Side-chain swaps in a minibinder against dihydrofolate reductase

The target was dihydrofolate reductase from Eubacteriales, the enzyme that reduces dihydrofolate to tetrahydrofolate. Its site spanned helices and neighboring loops, where hydrophobic side chains lay among polar and positively charged ones.

Target sequence: MFQVVAVDKNWGIGNDGNLLFHISEDLKNFRRLTTGKTVILGRKTLATFPNGAPLKNRRNIILSRDESYTANGADVARSVEDAVNLLKDEDSDNICVIGGESIYKQMLPLCDTAIVTKIDSQAEKSDKFFPNLDENEEWYLAEESEVMEENGIKFRFCTYKRK

Starting sequence of the 75-residue minibinder: MSLSELLEALRRLGDKAHATGASEENAVANLKKLLSKNGFNARDIAGNIYEALEKNFSDIYSKEEIKRIHKKVLQ

Predicted complex (target, then binder):
């Protein structure tokens, strides 16, 4: 199981339900990594997608403790344990966590890989964060891309793995 | 919002539609919401919208689909 996330210099991921930066190449990378796979996300993250719709060509699992919540075109898991049970027969390399903050934090102990877009800028405001893997002794930077730049914003793709 | 800022917002909407696999119906709805929320009349800028669709949405939609989306947005 792996995680996919974009972070600023302070491991910020969002503010008021919005991405901190728009990077076209990061969105292409996200599609490439997640298409044909199972994605686990929260209700707030689903609501940020165009028209609040589940991701096309991916199995969407929404993690929500609200027993009245339903999502057309997606499965709903009421706990992390329920999500694991729904996916017991799936290859763990085909399961990815795509946010938000609470879902990343809850599922990180079950993941062995995190694919992190590191944006070499600091957003003016951020109210959501990803756990700082550079300060986590259980994780190491296994691979990083060359530096790329889009509209004056430098970034690189980093693969973190669990020791 | 200026026309220039709207065109950048349309580019970003195209990137998101590509990443998520938005349907033709979702594209029309999102375009209409973006235009009305920012005080634009689609008919007044119909050519600019068509150019943005060709530039930013052609990776997900055929020429025929783009023409349909454009027509529906103007309705």
């Amino acid at each position: 199981m792996f995680q996919v996330v974009a972070v600023d210099k302070n491991w910020g991921i969002g503010n008021d339900g919005n991405l901190l930066f728009h990077i076209s190449e990061d969105l292409k990378n996200f599609r490439r990594l997640t298409t044909g796979k199972t994605v686990i996300l929260g209700r707030k993250t689903l609501a940020t997608f165009p028209n609040g719709a589940p991701l096309k060509n991916r199995r969407n699992i929404i993690l929500s403790r609200d027993e009245s919540y339903t999502a057309n075109g997606a499965d709903v898991a009421r706990s992390v344990e329920d999500a694991v049970n729904l996916l017991k027969d799936e290859d763990s390399d085909n399961i990815c966590v795509i946010g938000g903050e609470s879902i990343y934090k809850q599922m990180l102990p079950l993941c062995d890989t995190a694919i992190v877009t590191k944006i070499d800028s600091q957003a003016e405001k951020s109210d959501k964060f990803f756990p700082n893997l550079d300060e986590n002794e259980e994780w190491y930077l296994a691979e990083e891309s060359e530096v790329m730049e889009e509209n004056g914003i430098k970034f690189r793709f980093c693969t973190y793995k669990r020791k | 919002m200026s026309l220039s800022e709207l065109l950048e917002a349309l580019r970003r909407l195209g990137d998101k539609a590509h990443a998520t696999g938005a349907s033709e119906e979702n594209a029309v709805a999102n375009l209409k919401k973006l235009l009305s929320k920012n005080g634009f009349n689609a008919r007044d800028i119909a050519g600019n919208i068509y150019e943005a669709l060709e530039k930013n949405f052609s990776d997900i939609y055929s020429k025929e689909e783009i023409k349909r989306i454009h027509k529906k947005v103007l309705q």

All structures and binding effects here were computed rather than measured, so they may be mistaken. Each mutant was compared with the parent, meaning the best design up to that point.

The first mutant made two swaps in the binder's first helix, Lys16Leu and His18Tyr. Lys16 had only grazed the target's His22, Leu27 and Pro50, while His18 lay against target Arg31 with side-chain and backbone hydrogen bonds. The pair was computed to be favorable and became the parent. Leu16 settled against Leu27, and Tyr18 gave up the side-chain bond but lay along both Lys28 and Arg31 of the target. Binder Thr20 also reached target Phe49. Better nonpolar packing probably helped, though neither swap could be credited alone.

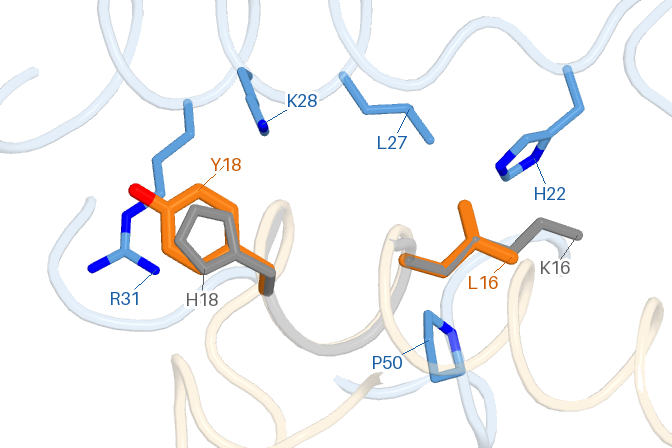
Lys16Leu and His18Tyr, with old side chains in gray, new ones in orange, and target His22, Leu27, Lys28, Arg31 and Pro50 in blue. Here and below, any dashes link polar atoms that lie close in one sampled model; only those that persist from model to model count as bonds in the text.

Ile60Gln changed a binder loop residue that had no lasting contact with the target. The calculation favored this swap, and it was carried forward. Gln60 formed a hydrogen bond to target Arg31, a likely source of the gain, since an amide oxygen can accept a bond from arginine and isoleucine has no equivalent.

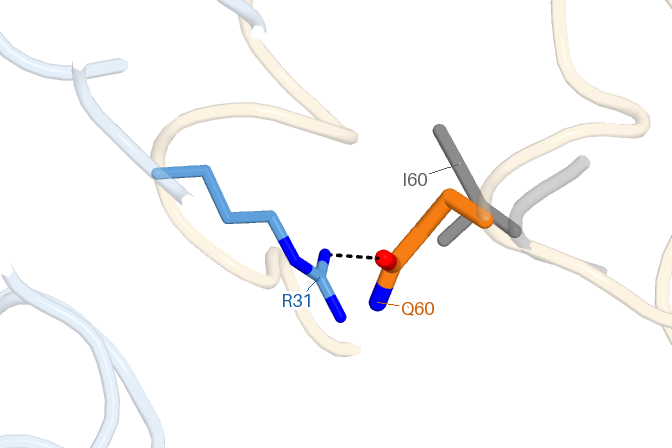
Ile60Gln beside target Arg31.

Asp15Ser and Tyr18Arg came together in the first helix. Asp15 had nestled against target His22 and Ser24, hydrogen bonding to both, and Tyr18 had rested on target Lys28 and Arg31. This mutant was expected to be a far weaker binder. It could not be placed reliably on the target, so its contacts were unknown. Serine may have been too short for the aspartate's bonds, and arginine may have been repelled by the basic patch.

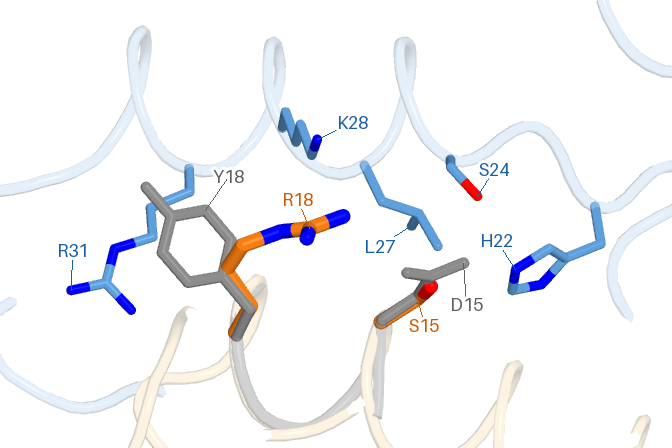
Asp15Ser and Tyr18Arg laid onto the parent's pose, near target His22, Ser24, Lys28 and Arg31.

The next mutant combined Tyr18Val with Thr20Tyr. Along the helix from Tyr18 and its two basic partners, Thr20 had sat against target Phe49, Pro50 and Leu55, with backbone hydrogen bonds to Lys56 and Arg58. The combination was computed to be unfavorable. Tyr20 reached target Phe30 and binder Asn30 gained a bond to target Asn51, but the Arg58 bond disappeared and Val18 missed Lys28. Either loss might have outweighed the additions.

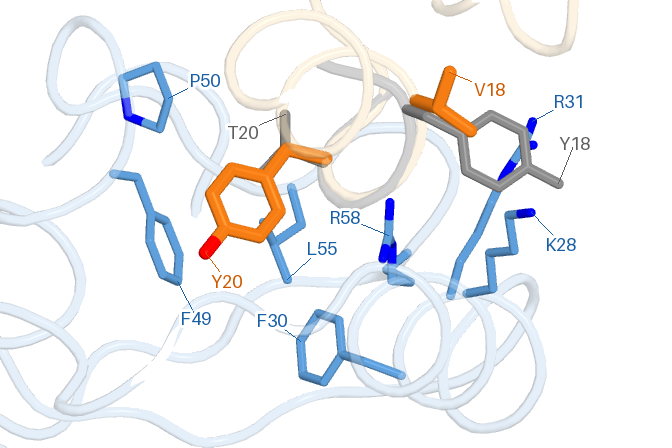
Tyr18Val and Thr20Tyr among target Lys28, Phe30, Arg31, Phe49, Leu55 and Arg58.

Tyr18Trp, on its own, enlarged the ring lying over target Lys28 and Arg31. It was strongly disfavored by the calculation. Tryptophan touched both residues and kept the backbone hydrogen bond, so the contacts did not explain the drop. Its shape or the missing hydroxyl may have mattered.

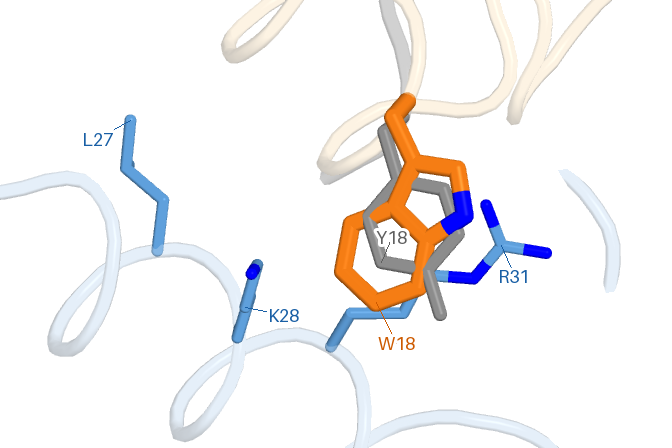
Tyr18Trp with target Leu27, Lys28 and Arg31.

Arg12Glu reversed a first-helix charge that leaned on target His22, while Ala29Leu enlarged a second-helix residue that just brushed target Asn51. Predicted binding was about unchanged, and the parent stayed. Glu12 still leaned on His22, and Leu29 made fuller contact with Asn51. Both positions seemed tolerant, unless opposing effects cancelled.

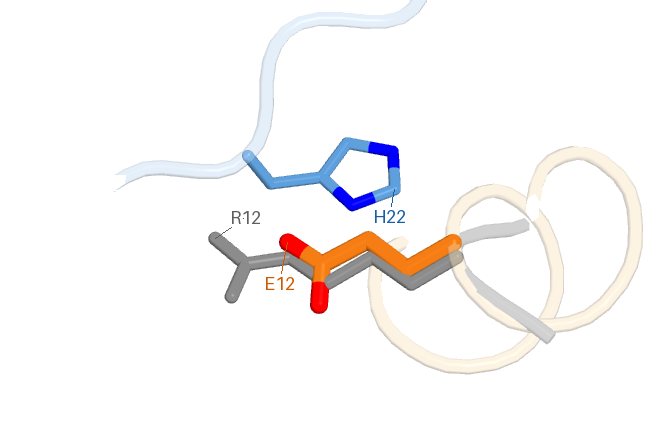
Arg12Glu next to target His22.

Arg11Trp and Asn30Lys also spanned the two helices. Arg11 had hydrogen bonded to target Ser24, and Asn30 had touched target Pro50 and Asn51, bonding to the latter's backbone. The result was computed to be highly unfavorable. Trp11 kept a bond to Ser24 and added contact with His22, whereas Lys30 retained only Pro50. Elsewhere, binder Tyr18 left target Lys28, and binder Gln60 traded its Arg31 bond for contact with Lys28. The new side chains may have shifted the binder enough to disturb that patch.

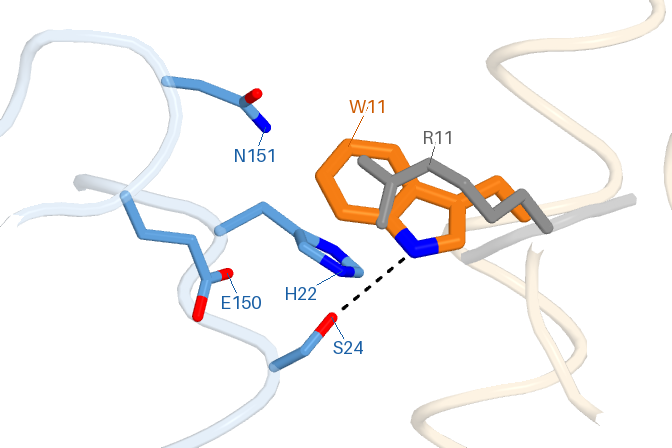
Arg11Trp near target His22, Ser24, Glu150 and Asn151.

Arg11Val and Gln60Met put nonpolar groups in place of the binder's hydrogen-bond partners for target Ser24 and Arg31. A weaker binder was expected from this pair. Val11 made no persistent contact and Met60 only skimmed Arg31. Binder Ala22 met target Pro50, but Leu16 slipped off target Leu27. Losing the two hydrogen bonds was the simplest explanation.

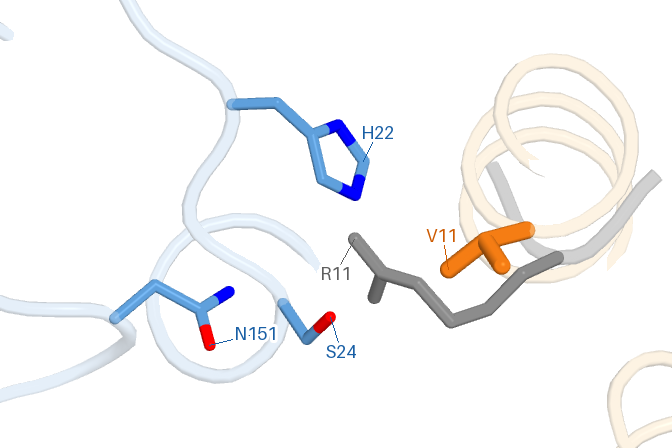
Arg11Val with target His22, Ser24 and Asn151.

Arg11Thr and Asp15Tyr changed two residues a helical turn apart, both bonded to target Ser24, with Asp15 also bonded to His22. The calculation disfavored the mutant. Thr11 fell out of contact, and Tyr15 lay across target His22, Ser24 and Leu27 without hydrogen bonds. Binder Ala22 and Ala29 gained contacts with target Pro50 and Asn51, respectively, while Leu16 lost Leu27. Extra packing apparently did not replace the polar network.

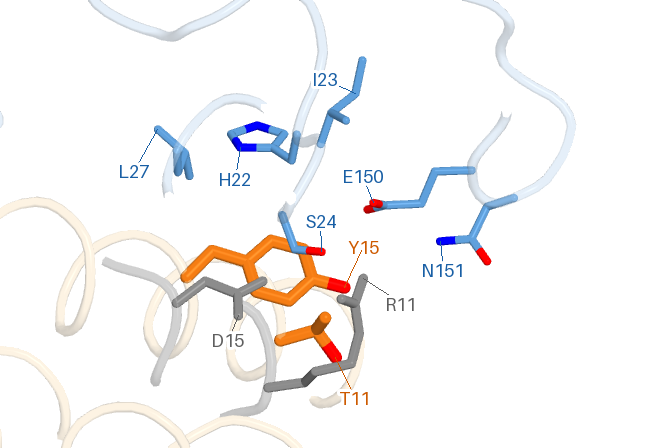
Arg11Thr and Asp15Tyr near target His22, Ser24 and Leu27.

Gln60Asp placed a negative charge at the loop position that hydrogen bonded to target Arg31. The swap was computed to be unfavorable. Asp60 did form a salt bridge with Arg31, so the contacts alone gave no reason for the loss. Perhaps glutamine's extra reach suited the geometry, or stripping water from the carboxylate cost more than the bridge returned.

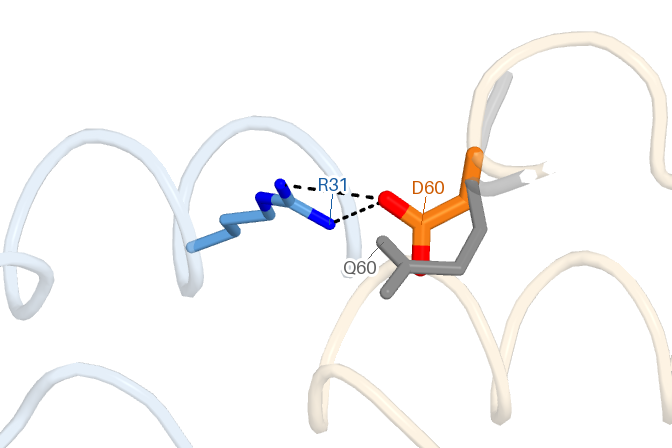
Gln60Asp beside target Arg31.

Asn26Leu replaced a second-helix amide that, in this parent, hydrogen bonded to the backbone of target Pro50. The mutant was expected to bind more weakly. Leu26 rested against target Asn51 instead, and that contact probably could not repay the lost bond, since leucine has no polar group to offer this loop.

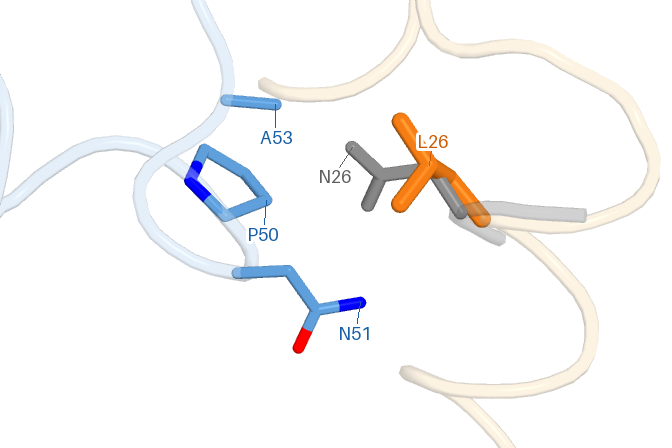
Asn26Leu with target Pro50, Asn51 and Ala53.

Asp15His was paired with Ala19Asp in the first helix. Asp15 had bridged target His22 and Ser24, and Ala19 had tucked against target Leu27 with a backbone hydrogen bond to Arg58. The calculation heavily disfavored the pair and gave no dependable binding arrangement. Pressing a charge against leucine could have been costly, as could disturbing the bonds at position 15.

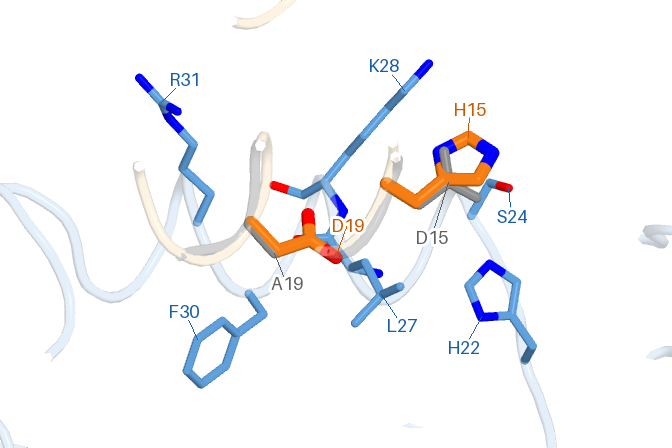
Asp15His and Ala19Asp superimposed on the parent's pose, near target His22, Ser24, Leu27 and Phe30.

Leu16Ala trimmed a first-helix side chain that now touched both Leu27 and Pro50 of the target. This was computed to be unfavorable. Ala16 kept only Pro50, suggesting that leucine's hydrophobic bulk usefully filled the space between the two.

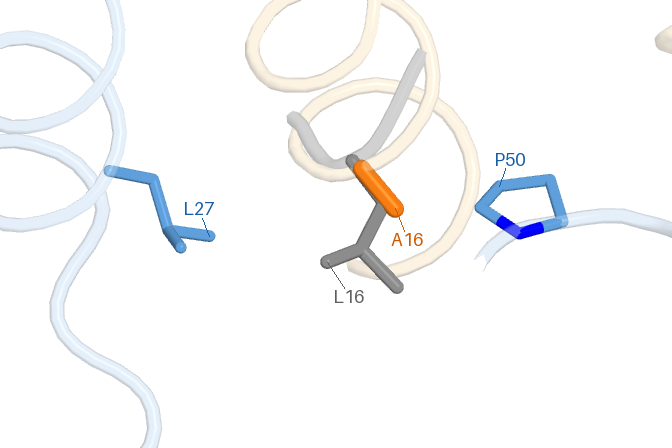
Leu16Ala with target Leu27 and Pro50.

Asp15Val and Gln60Trp introduced hydrophobic side chains where the parent had hydrogen bonded to target His22 and Ser24 from its helix and to Arg31 from its loop. The expected result was a much weaker binder. No trustworthy model of the complex emerged. Removing polar anchors at two places was a plausible cause, but their shares could not be separated.

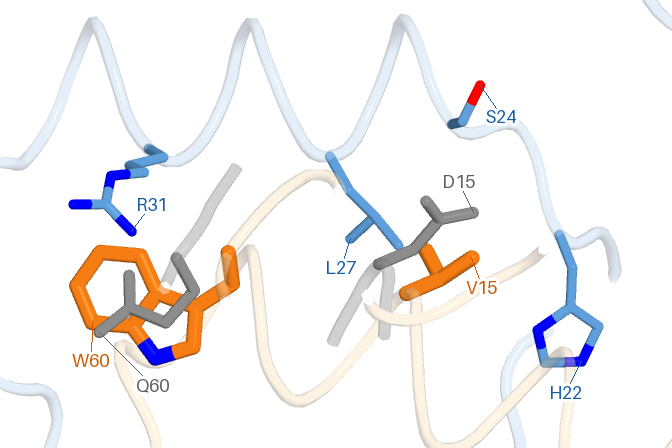
Asp15Val and Gln60Trp with target His22, Ser24, Leu27 and Arg31.

Thr20Asp and Asn30Ser altered the threonine lying against target Phe49, Pro50 and Leu55 and the asparagine touching Pro50 and Asn51. Together they were computed to be very unfavorable. Asp20 kept the threonine's contacts, Ser30 kept only the bond to the Asn51 backbone, and binder Ala22 and Ala29 picked up Pro50 and Asn51. Burying a carboxylate among hydrophobic groups seemed the likeliest problem, although lost packing at position 30 may have contributed.

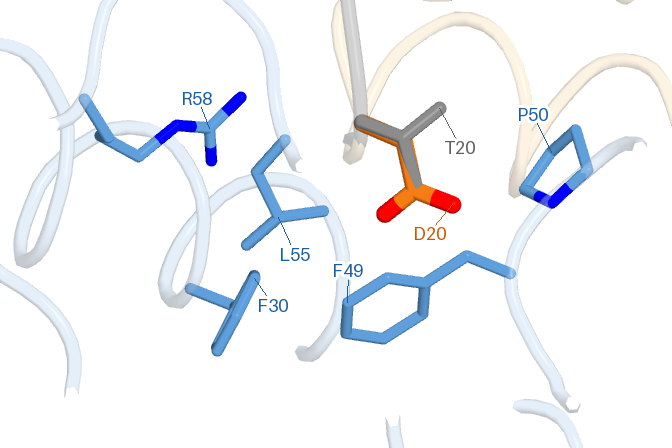
Thr20Asp among target Phe30, Phe49, Pro50, Leu55 and Arg58.

Tyr18Gln exchanged the ring on target Lys28 and Arg31 for a flexible amide. It was disfavored by the calculation. Gln18 still touched Lys28 but lost both the packing and the backbone bond with Arg31. Taken with the tryptophan result, this suggested a need for tyrosine's particular size and shape.

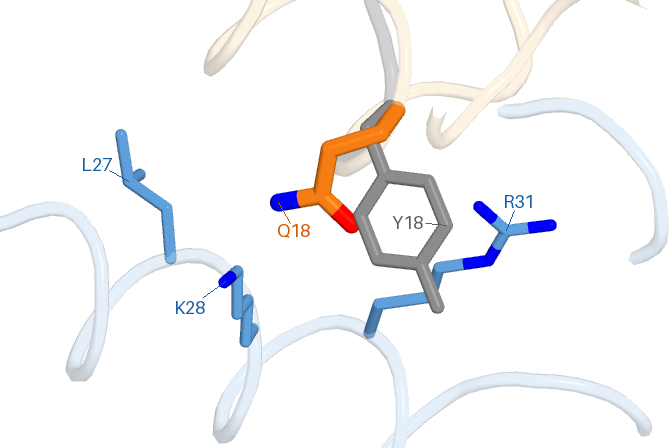
Tyr18Gln near target Leu27, Lys28 and Arg31.

Ser4Pro came with Asn30Ala. Ser4, near the start of the first helix, had made no regular target contact, while Asn30 had touched target Pro50 and Asn51 and bonded to the Asn51 backbone. This mutant was expected to be a far stronger binder and became the parent. Pro4 stayed off the target and Ala30 kept only Pro50. Binder Ala22 and Ala29 gained Pro50 and Asn51, while Leu16 lost target Leu27. Those two gains had also appeared in disfavored mutants, so they were not a sufficient explanation. Alanine may have steadied the second helix while fitting snugly against Pro50, and proline can suit a helix's first turn, but neither swap was tested alone.

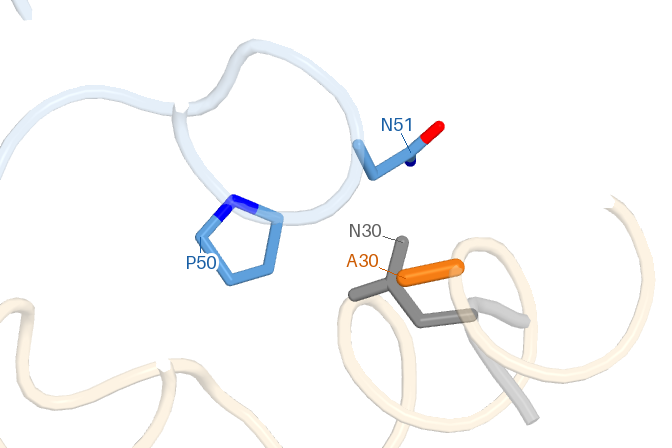
Asn30Ala beside target Pro50 and Asn51.

That mutant was the best design overall, carrying Ser4Pro, Lys16Leu, His18Tyr, Asn30Ala and Ile60Gln. It was computed to be far more favorable than the start, with a confidently predicted interface.

Final sequence: MSLPELLEALRRLGDLAYATGASEENAVAALKKLLSKNGFNARDIAGNIYEALEKNFSDQYSKEEIKRIHKKVLQ

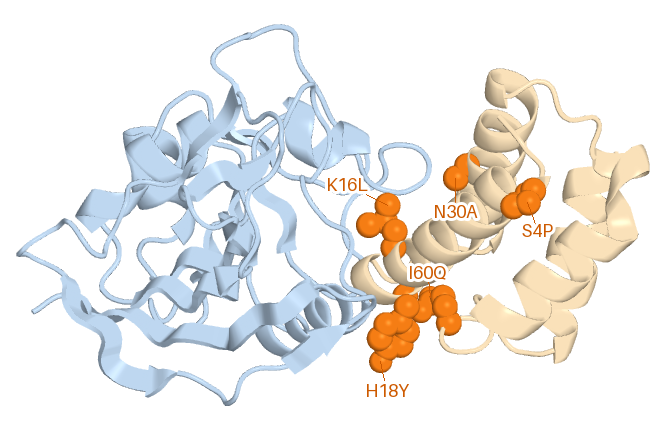
The whole final complex, with the target pale blue, the binder pale orange and side chains that differ from the start as orange spheres.

For this target, the predictions favored a first helix that matched polar and hydrophobic patches in turn. Arg11 and Asp15 supplied hydrogen bonds around target His22 and Ser24, and every mutant changing either fared worse, though always with a second swap present. Position 16 preferred leucine to alanine near target Leu27 and Pro50, and position 18 preferred tyrosine across target Lys28 and Arg31. Small, uncharged Ala19 and Thr20 met the hydrophobic patch, with backbone bonds to target Lys56 and Arg58.

Beyond that helix, the calculations favored neutral amides, with Asn26 at the target's Pro50 and Asn51 loop and Gln60 at Arg31, along with a small Ala30 in the company of Pro4. Positions 12 and 29 looked more forgiving. The predictions argued against tryptophan or glutamine at 18, aspartate at 60 despite its salt bridge, and trading the bonds at 11, 15, 26 or 60 for hydrophobic side chains. On the less certain evidence of paired swaps, they also argued against charges at 19, 20 and 30.